Side-chain changes in a minibinder against a putative thymidylate synthase

A loop phenylalanine, touched by both a strand and a helix of the binder, was the most distinctive residue of this site on the putative thymidylate synthase of Methanothermobacter marburgensis. The binder was an 84-residue miniprotein.

Target sequence: AYEISVDEIAEGWLKLVEKIMSDGREIRDERGSLTREVMNTVVTIKNPLGRSGDFYHLPARSLINIRVPEGYFWSGEKLEKYSEQFLSDDRKGFVYTYGNRLRAHFGVDQVDRAIERLKNCKESRRATMVTWDPKIDTESDEVPCMILVDFKVREGRLFTTALWRSHDIYGAWFPNAVGLAYLADHVASEVGVEVGHITIHSISAHIYEVNFKEAKEVIKNG

Starting binder: NRPVELLLEAYLGAGFVTFSEPGEDYTIEAQANDDGSLTLTAYNDRGKVIQEVRVEDYQELSEDELRAIVTEFVENFQLHRRAQ

In silico complex, binder last:
């Protein structure tokens, strides 16, 4: 297990990459791909929207802050587009998308339901959303990695916790943290509170062998 | 974009194409159907469908309109798979 608190998304990502590359255990996934893995990483991001306090500048500023190798897949435009998927009910032909699972798949808009609970009782402990569908995901190859998102409002701030059963730290954690910040900003705005901490729990936090070289380079530069 | 260009070449010519890049864990496929629709499909490395988009009456669309649709499909697929 590995638990840290950081100020911003970029710091959290860099520390996760460092931890996995230094202390991760080698293990092959179901497809035989070699990874380095740390089980149960918990990262709390205290200022997930950065200095601006809203989502508008977060994708571009976050990329600058991580100083990734040239050719990194995620750009500001890609981060914005991916983040919007978290709140869209349009599945776009995918087996699943997070937004579709949260807002339509189960016949209920869980985002709006969570917002209403928090509007009706700020202290509610029941503002929880899930993406996992036991009827289909237990037998599918393509299943959601983000399983659950929970909100708590305390002292006028929205605290968001999300659970990933599996998390590609090098390739996916960063855009997912930005996307989760987008979701949290939306909910906080609708409830009428500020965005507080975001906590990301990754049960299997891993880096694939194809990314080992770039991960080591990121650590040296960071 | 190479996957987009390959899909468009097959669409305009043969009505079927697959694409996978060396070292990548996916295959992208375009199939023209007898009913006048075009099916765009993305598969993981185990051959399972992860995305499928159907374009009705694709022959009524201009090359630029089809390019935009195929481009959007490939972009959405890349964002999704890289974040999973």
């Amino acid at each position: 297990a590995y638990e840290i608190s950081v100020d911003e998304i970029a710091e959290g990502w860099l520390k996760l990459v460092e931890k996995i590359m230094s202390d991760g255990r080698e293990i092959r996934d179901e497809r035989g791909s070699l990874t380095r893995e740390v089980m149960n990483t918990v990262v709390t991001i205290k200022n997930p929207l950065g200095r601006s306090g809203d989502f508008y500048h977060l994708p571009a500023r976050s990329l600058i802050n991580i100083r990734v190798p040239e050719g990194y897949f995620w750009s500001g435009e890609k981060l914005e587009k991916y983040s919007e998927q978290f709140l869209s009910d349009d599945r776009k032909g995918f087996v699943y998308t997070y937004g579709n699972r949260l807002r339509a798949h189960f016949g209920v808009d869980q985002v709006d339901r969570a917002i209403e609970r928090l509007k009706n009782c700020k202290e509610s402990r029941r503002a929880t959303m899930v993406t996992w569908d036991p009827k289909i995901d237990t037998e599918s190859d393509e299943v959601p990695c983000m399983i659950l998102v929970d909100f708590k409002v305390r002292e006028g701030r929205l605290f968001t916790t999300a659970l990933w059963r599996s998390h590609d730290i090098y390739g996916a954690w960063f855009p997912n943290a930005v996307g989760l910040a987008y979701l949290a900003d939306h909910v906080a705005s609708e409830v009428g509170v500020e965005v507080g901490h975001i906590t990301i729990h990754s049960i299997s936090a891993h880096i694939y062998e194809v990314n080992f070289k770039e991960a080591k380079e990121v650590i040296k530069n960071g | 974009n190479r996957p987009v260009e390959l899909l468009l070449e097959a669409y305009l010519g043969a009505g079927f194409v697959t694409f996978s890049e060396p070292g990548e864990d996916y295959t992208i496929e375009a199939q023209a159907n007898d009913d006048g629709s075009l099916t765009l499909t993305a598969y993981n490395d185990r051959g399972k469908v992860i995305q499928e988009v159907r374009v009705e009456d694709y022959q009524e669309l201009s090359e630029d309109e089809l390019r935009a649709i195929v481009t959007e499909f490939v972009e959405n697929f890349q964002l999704h798979r890289r974040a999973q």

That phenylalanine was target Phe94. On either side of it, target Gly93 and Val95 formed backbone hydrogen bonds with the binder's fourth strand. The binder's second helix lay against target Phe73, Trp74, Tyr82 and Tyr96, while one of its loops faced target Arg31 and Asp141.

Every structure and outcome here reflects a computed view of the interface, not a laboratory measurement. Each step applied several changes to the best design so far, called the reference, which was initially the starting binder.

Step 1. With E5D+K48S+E52R, predicted binding went up. Binder Lys48 had rested against target Asp141, whereas the shorter serine hydrogen-bonded to it, as did binder Asn44. Position 52 kept its backbone bond to target Gly93, position 5 lay outside the interface, and binder Glu72 lost its salt bridge to target Lys81. Better hydrogen bonding around the aspartate may have contributed, although no change was tested alone. This variant became the reference.

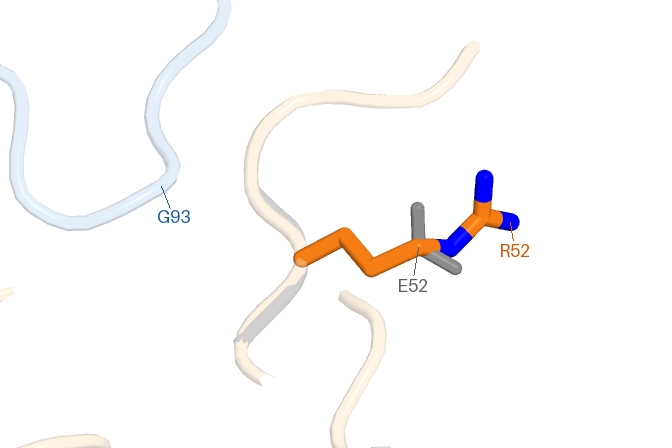
E52R beside target Gly93, with the old side chain in gray, the new one in orange and the target in blue. In every panel, a dashed line is a polar contact in that particular model; only those that persist from model to model count as bonds in the text.

Step 2. The Q31R+V49I+N76D variant was predicted to bind about as tightly as the reference, which was retained. Binder Asp76 replaced the asparagine's hydrogen bond to target Lys81 with salt bridges to target Lys81 and Lys92. Binder Arg46, however, lost its bridge to target Asp141, perhaps offsetting any benefit. Position 31 made no lasting contact, and position 49 only grazed the target.

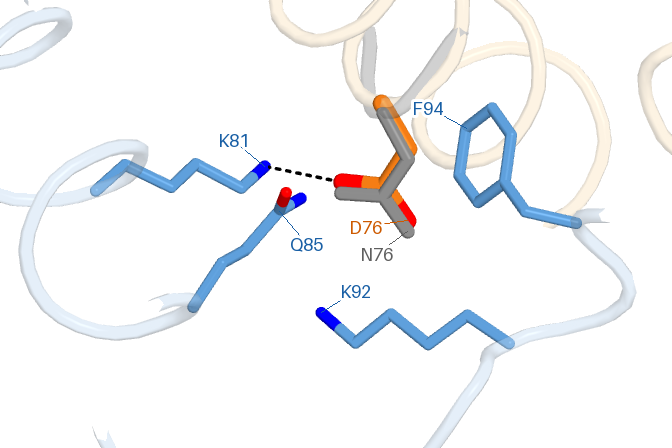
N76D with target Lys81, Gln85, Lys92 and Phe94.

Step 3. Judged against the reference, the modelled hold of S48N+N76S+R81N was neither firmer nor looser. Binder Asn48 hydrogen-bonded to target Glu142 instead of Asp141. The small binder Ser76 gave up the bond to target Lys81 and only brushed Phe94, and binder Asn81 lost the arginine's salt bridge to target Glu142. Binder Arg46 formed its own bridge to that glutamate, possibly compensating. The reference stood.

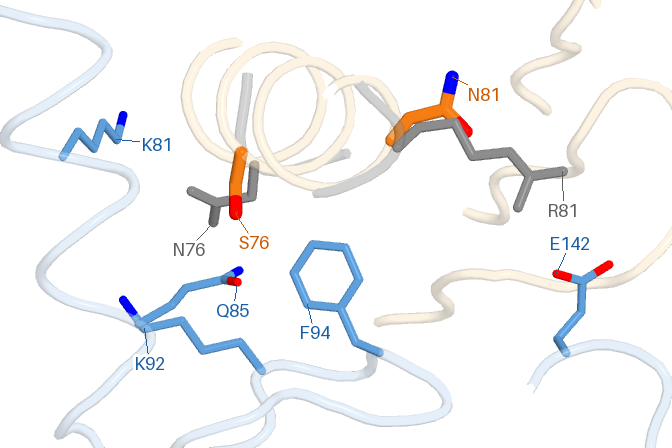
N76S and R81N with target Lys81, Gln85, Phe94 and Glu142.

Step 4. L6R+N76D+Q78E made the design a slightly tighter binder in the prediction. Binder Asp76 again paired with target Lys81 and Lys92, and Glu78 lay against target Phe73 as the glutamine had. Position 6 made no lasting contact. Acidic side chains plausibly suited this lysine-rich region, but N76D had brought no net gain in step 2 and could not be credited alone. All three changes were carried forward.

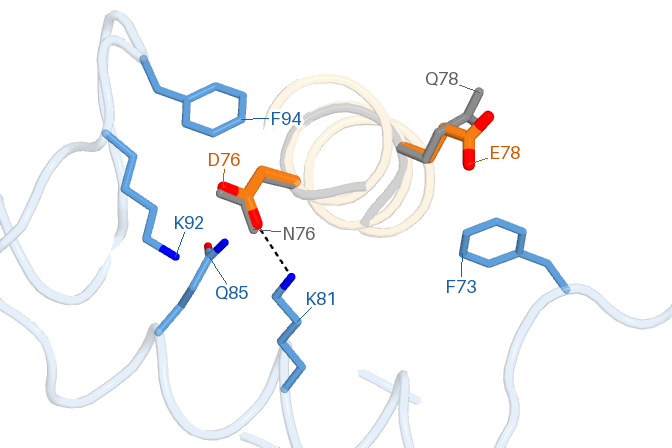
N76D and Q78E with target Phe73, Lys81, Lys92 and Phe94.

Step 5. V49I+R52S+D76Y, placed in the reference, left computed binding where it was. Binder Tyr76 surrendered the aspartate's salt bridges but lay against target Lys92 and Phe94, so ring packing may have substituted for charge pairing. Binder Ser52 preserved the bond to target Gly93, which involved only backbone atoms, and Ile49 remained marginal. The changes were not kept.

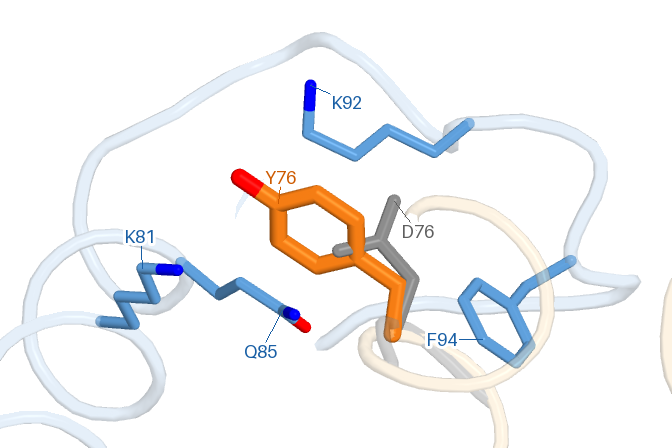
D76Y with target Lys81, Gln85, Lys92 and Phe94.

Step 6. When V49I+Q51M+R82H was introduced, predicted binding stayed put, and so did the reference. Binder Met51 could not make the glutamine's hydrogen bond to the backbone of target Lys92, but it still covered target Gly93 and Phe94. Binder His82 met target Phe73 and Trp74 as the arginine had. Preserving the packing was apparently enough in this combination.

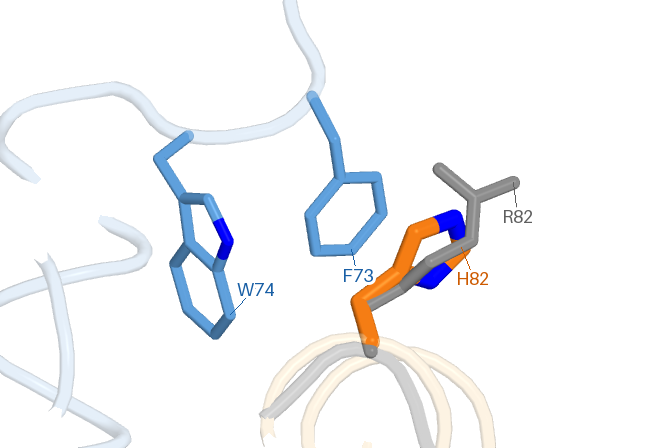
R82H beside target Phe73 and Trp74.

Step 7. The I50Q+R82E+Q84F variant was predicted to bind far less tightly than the reference and was dropped. Binder Gln50 kept the backbone pairing with target Val95 but lost the isoleucine's packing against target Glu142. Binder Phe84 touched target Tyr96 and Tyr98, but its ring could not hydrogen-bond to them as glutamine had. Binder Glu82 stayed against target Phe73 and Trp74. The contacts pointed toward positions 50 and 84, without excluding the charge reversal at 82.

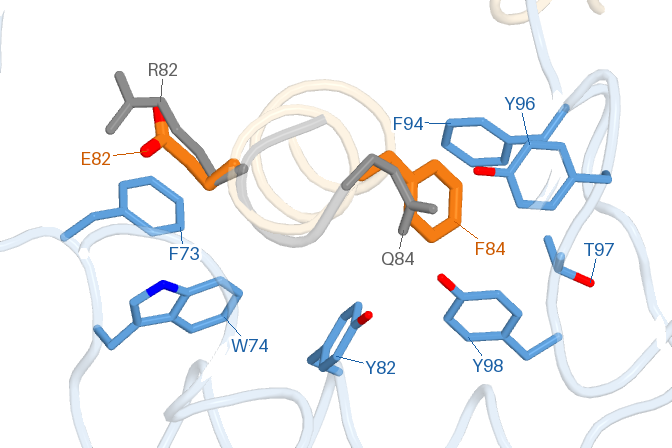
Q84F and R82E with target Phe73, Trp74, Tyr96 and Tyr98.

Step 8. Compared with the reference, N44R+R52Q+D76Q had a looser modelled hold. Binder Asn44 had hydrogen-bonded to target Asp141 and Glu142. The longer arginine formed a salt bridge with that glutamate but also approached target Arg31, where like charges may have repelled. Binder Gln76 traded the lysine bridges for a hydrogen bond to target Gln85, while position 52 kept its backbone bond. Binder Asp45 and Ser48 lost polar contacts too, and the variant was set aside.

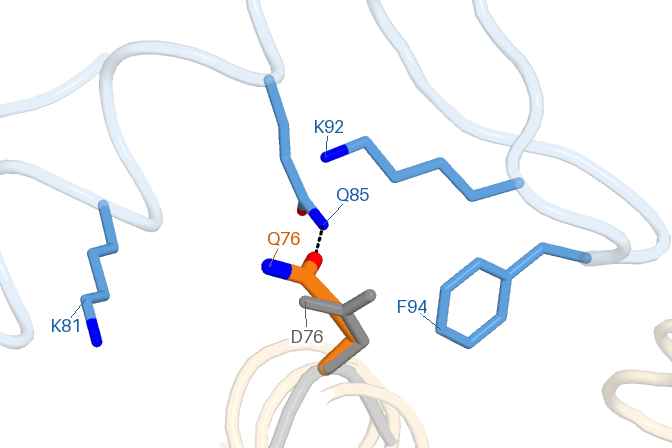
D76Q with target Lys81, Gln85, Lys92 and Phe94.

Step 9. D34P+R52T+D76Y gave what was expected to be a slightly looser binder, so the reference remained. Binder Tyr76 again exchanged salt bridges for packing, Thr52 kept the backbone bond to target Gly93, and loop position 34 lay outside the interface. Because the tyrosine had been tolerated in step 5, the proline or threonine was the likelier cause, though their own contacts did not show why.

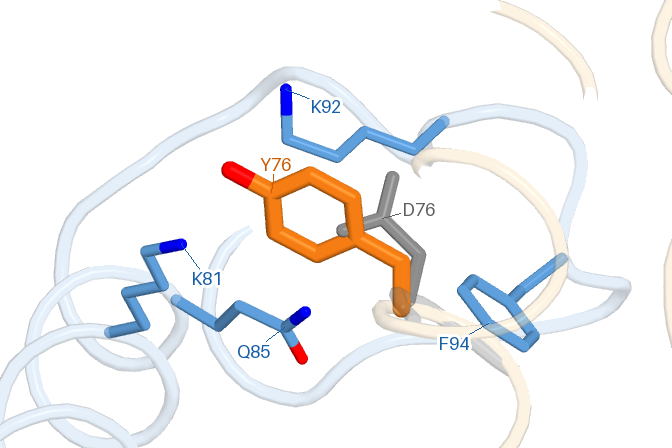
D76Y among target Lys81, Gln85, Lys92 and Phe94.

Step 10. Placing D34P+V49I+Q51M in the reference shifted predicted binding unfavorably. Binder Ile49 now settled against target Val95, while Met51 again lacked the bond to the backbone of target Lys92. Both changes had been tolerated in step 6, so suspicion fell on binder Pro34. Proline restricts the backbone and might have altered its loop without touching the target. The changes were discarded.

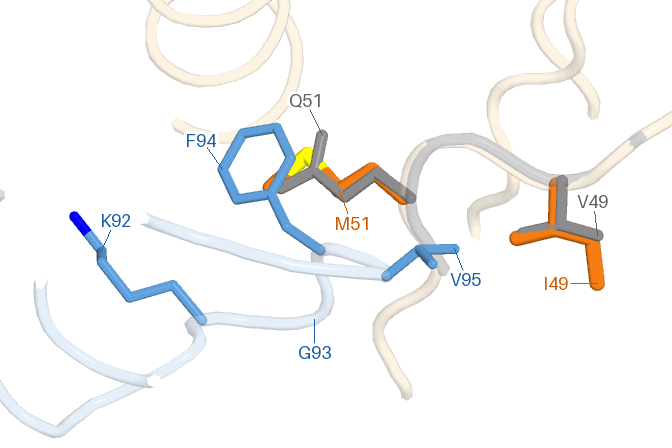
Q51M and V49I with target Lys92, Gly93, Phe94 and Val95.

Step 11. With P3V+G13N+R82S, computed binding held level, and the reference was unchanged. Binder positions 3 and 13 made no lasting target contact before or after. Even the small binder Ser82 still reached target Phe73 and Trp74. Together with step 6, this suggested that the position needed neither the length nor the charge of arginine.

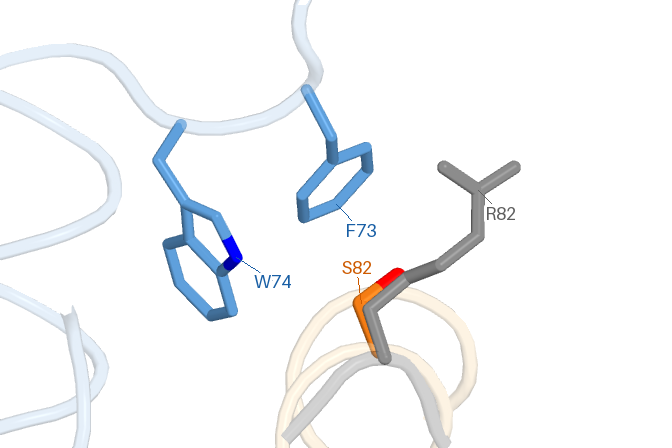
R82S beside target Phe73 and Trp74.

Step 12. The I50F+H80V+A83Y variant bound far less tightly in the prediction and was rejected. Binder Phe50 added contact with target Phe94, while Val80 lost the histidine's contact with target Tyr96. Binder Tyr83 kept the alanine's partners, target Trp74, Tyr82 and Asn176, and extended to target Gly171, Ala172 and Pro175. Additional contact did not mean a better fit: the larger rings may have displaced the binder, whose Ser48 and Glu78 both lost contacts.

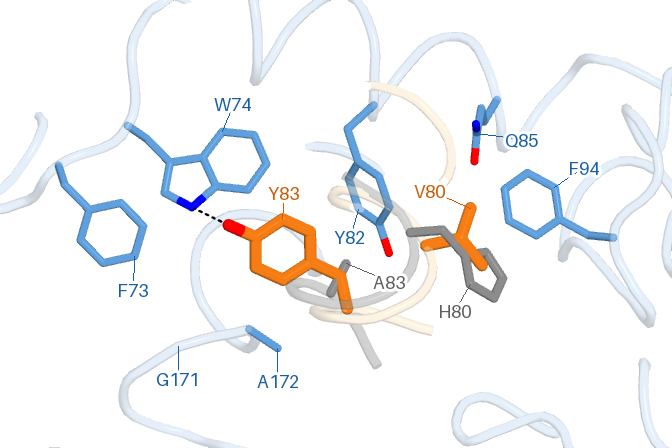
A83Y and H80V with target Trp74, Tyr82, Phe94, Gly171 and Ala172.

Step 13. Against the reference, the modelled hold of V53N+H80I+A83Q was far looser. Binder Ile80 touched target Gln85 and Phe94 but no longer Tyr96. Binder Gln83 left target Trp74 and Asn176 for target Tyr96 and Tyr98, and position 53 remained peripheral. As in step 12, replacing binder His80 and Ala83 together appeared to disturb the seating of the helix, though their effects could not be separated. The reference was kept.

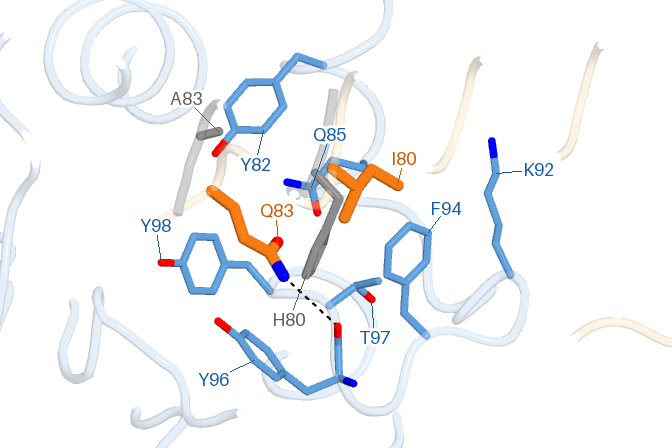
A83Q and H80I with target Tyr82, Gln85, Phe94, Tyr96 and Tyr98.

Step 14. R46H+R52T+E78K was predicted to make a looser binder and was not adopted. Binder His46 hydrogen-bonded to target Asp141, where the arginine had reached the backbone of target Glu30, and Thr52 kept the strand pairing. Binder Lys78 lost the glutamate's contact with target Phe73, while nearby Asp76 disengaged from target Lys92 and Phe94. A positive charge may have been poorly suited to a helix facing target lysines.

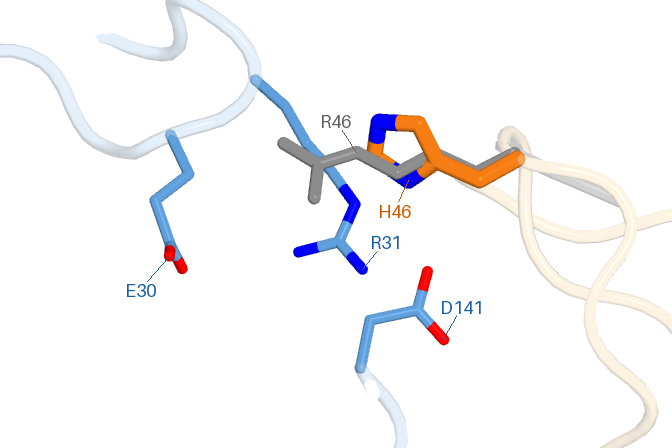
R46H with target Glu30, Arg31 and Asp141.

Step 15. N44K+I50F+Q51Y, introduced into the reference, caused a large unfavorable shift in computed binding. Binder Lys44 lost the asparagine's hydrogen bonds to target Asp141 and Glu142. Binder Phe50 touched target Val95 but no longer paired with its backbone, and Tyr51 kept its packing but lost the bond to target Lys92. Binder Asp45 and Ser48 also lost polar contacts, suggesting that strand and loop had been unsettled together. The reference stood.

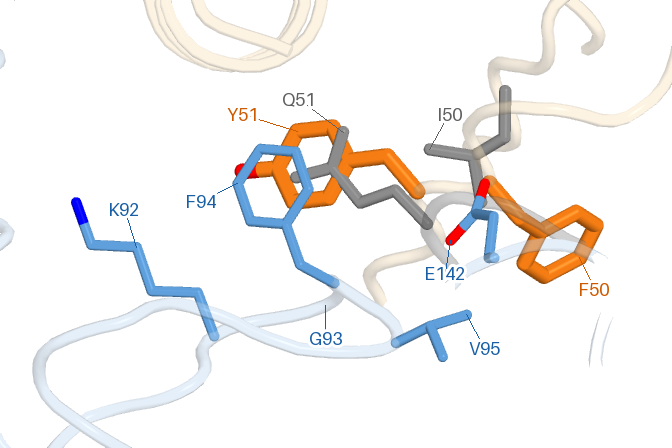
I50F and Q51Y with target Lys92, Gly93, Phe94, Val95 and Glu142.

Step 16. When Y11A+F16V+F19Y was made, predicted binding rose. Position 11 lay in the binder's first helix and positions 16 and 19 in its first strand, and none had a lasting target contact before or after. Binder Asn44 merely stopped packing against target Glu142, so the contacts did not explain the gain. An effect on the binder's own fold was possible. This variant became the reference.

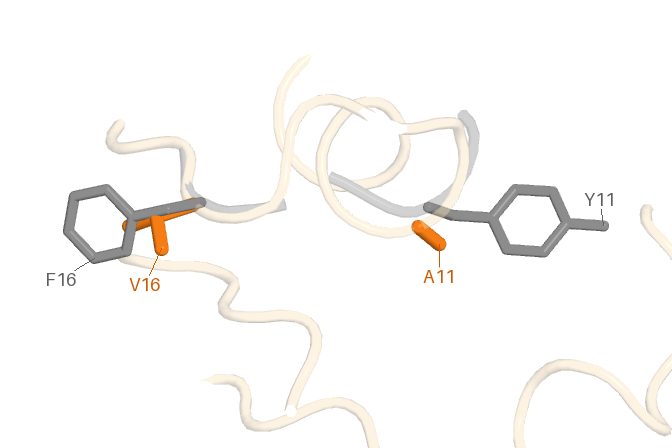
Y11A and F16V, with no target residue near enough to be drawn.

Step 17. The V74Y+D76N+E78M variant was expected to bind about as tightly as the new reference and did not replace it. Binder Asn76 lost the salt bridges but stayed against target Phe94, Met78 maintained contact with target Phe73, and position 74 lay outside the interface. Binder Glu72 picked up a bridge to target Lys81, suggesting that neighboring acids could stand in for one another.

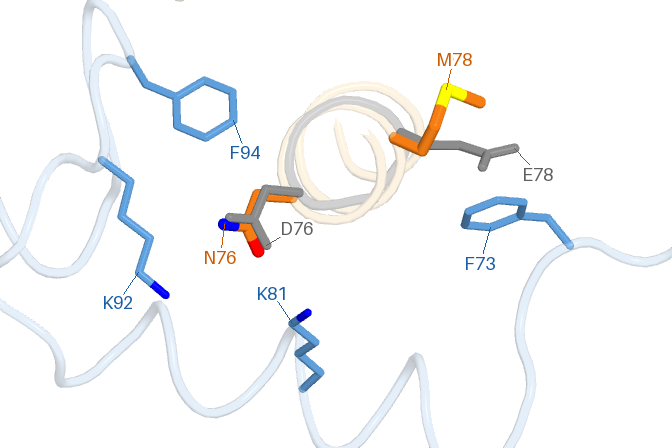
D76N and E78M with target Phe73, Lys81, Lys92 and Phe94.

Step 18. Relative to the reference, S48Y+R52H+Q84M had a looser predicted hold. Binder Tyr48 leaned on target Asp141 without the serine's hydrogen bond, and His52 kept the strand pairing. Binder Met84 spread across target Tyr82, Tyr96, Thr97 and Tyr98, but a backbone bond to Tyr96 replaced the glutamine's bonds to Tyr96 and Tyr98. Broader packing apparently did not repay the lost side-chain hydrogen bonds, and the changes were dropped.

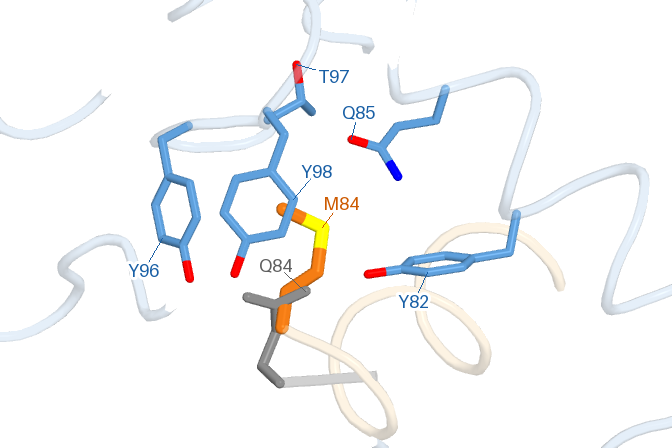
Q84M with target Tyr82, Tyr96, Thr97 and Tyr98.

Step 19. D45Y+Q51I+A83M produced a far looser binder in the model, leaving the reference in place. Binder Tyr45 still touched target Arg31 but could not form the aspartate's salt bridge, and Ile51 lost the bond to the backbone of target Lys92. Binder Met83 retained target Tyr82 but lost Trp74 and Asn176. The result again fitted limited room at position 83, although the other changes could have contributed.

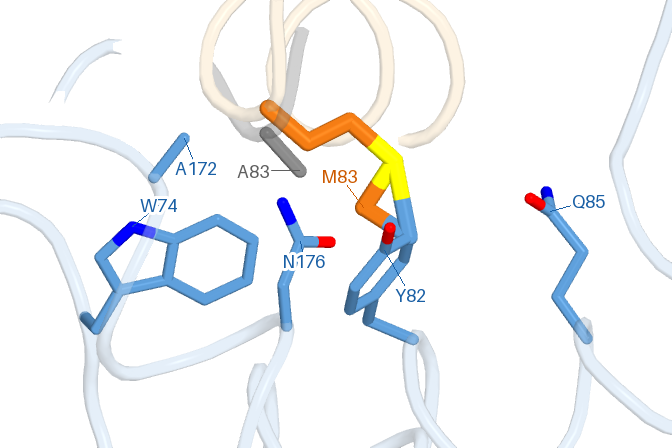
A83M with target Trp74, Tyr82, Ala172 and Asn176.

The best design overall was the variant from step 16, which carried E5D+L6R+Y11A+F16V+F19Y+K48S+E52R+N76D+Q78E. It was predicted to bind far better than the starting binder, and its interface was modelled with confidence.

Final binder: NRPVDRLLEAALGAGVVTYSEPGEDYTIEAQANDDGSLTLTAYNDRGSVIQRVRVEDYQELSEDELRAIVTEFVEDFELHRRAQ

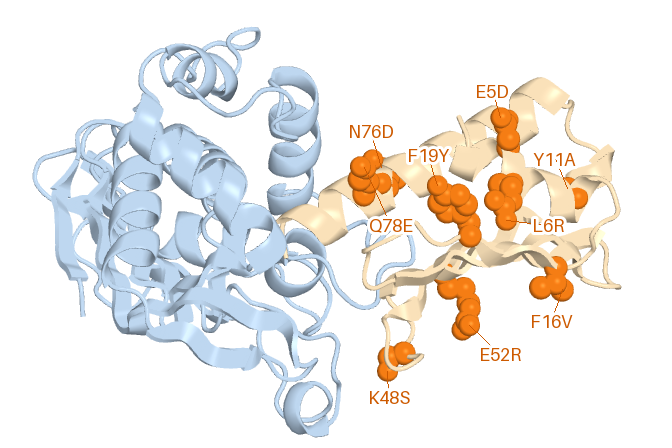
The whole final complex, with the target in pale blue, the binder in pale orange and side chains that differ from the start as orange spheres.

The predictions favored a binder that paired its fourth strand with target Gly93 and Val95 and fitted its second helix against the target's aromatic residues. On the strand, the preferred arrangement had Ile50 against target Glu142 and Gln51 over target Phe94. On the helix, it had hydrophobic Leu79, which was never varied, His80 against target Phe94 and Tyr96, and small Ala83 against target Trp74 and Tyr82. Just beyond, binder Gln84 offered an amide to target Tyr96 and Tyr98.

Around this core, the predictions favored short polar side chains at binder positions 44 and 48 for the target's Asp141 and Glu142, and an acid at 45 for target Arg31. Helix acids suited target Lys81 and Lys92, although binder position 76 accepted several alternatives, as did position 82.

The combinations to avoid were those that enlarged binder Ala83, replaced Ile50 or His80, removed the amide at 84, placed a positive charge at 44 or 78, or put proline at 34. Because the changes always came in groups, each of these preferences remained an inference about predicted binding.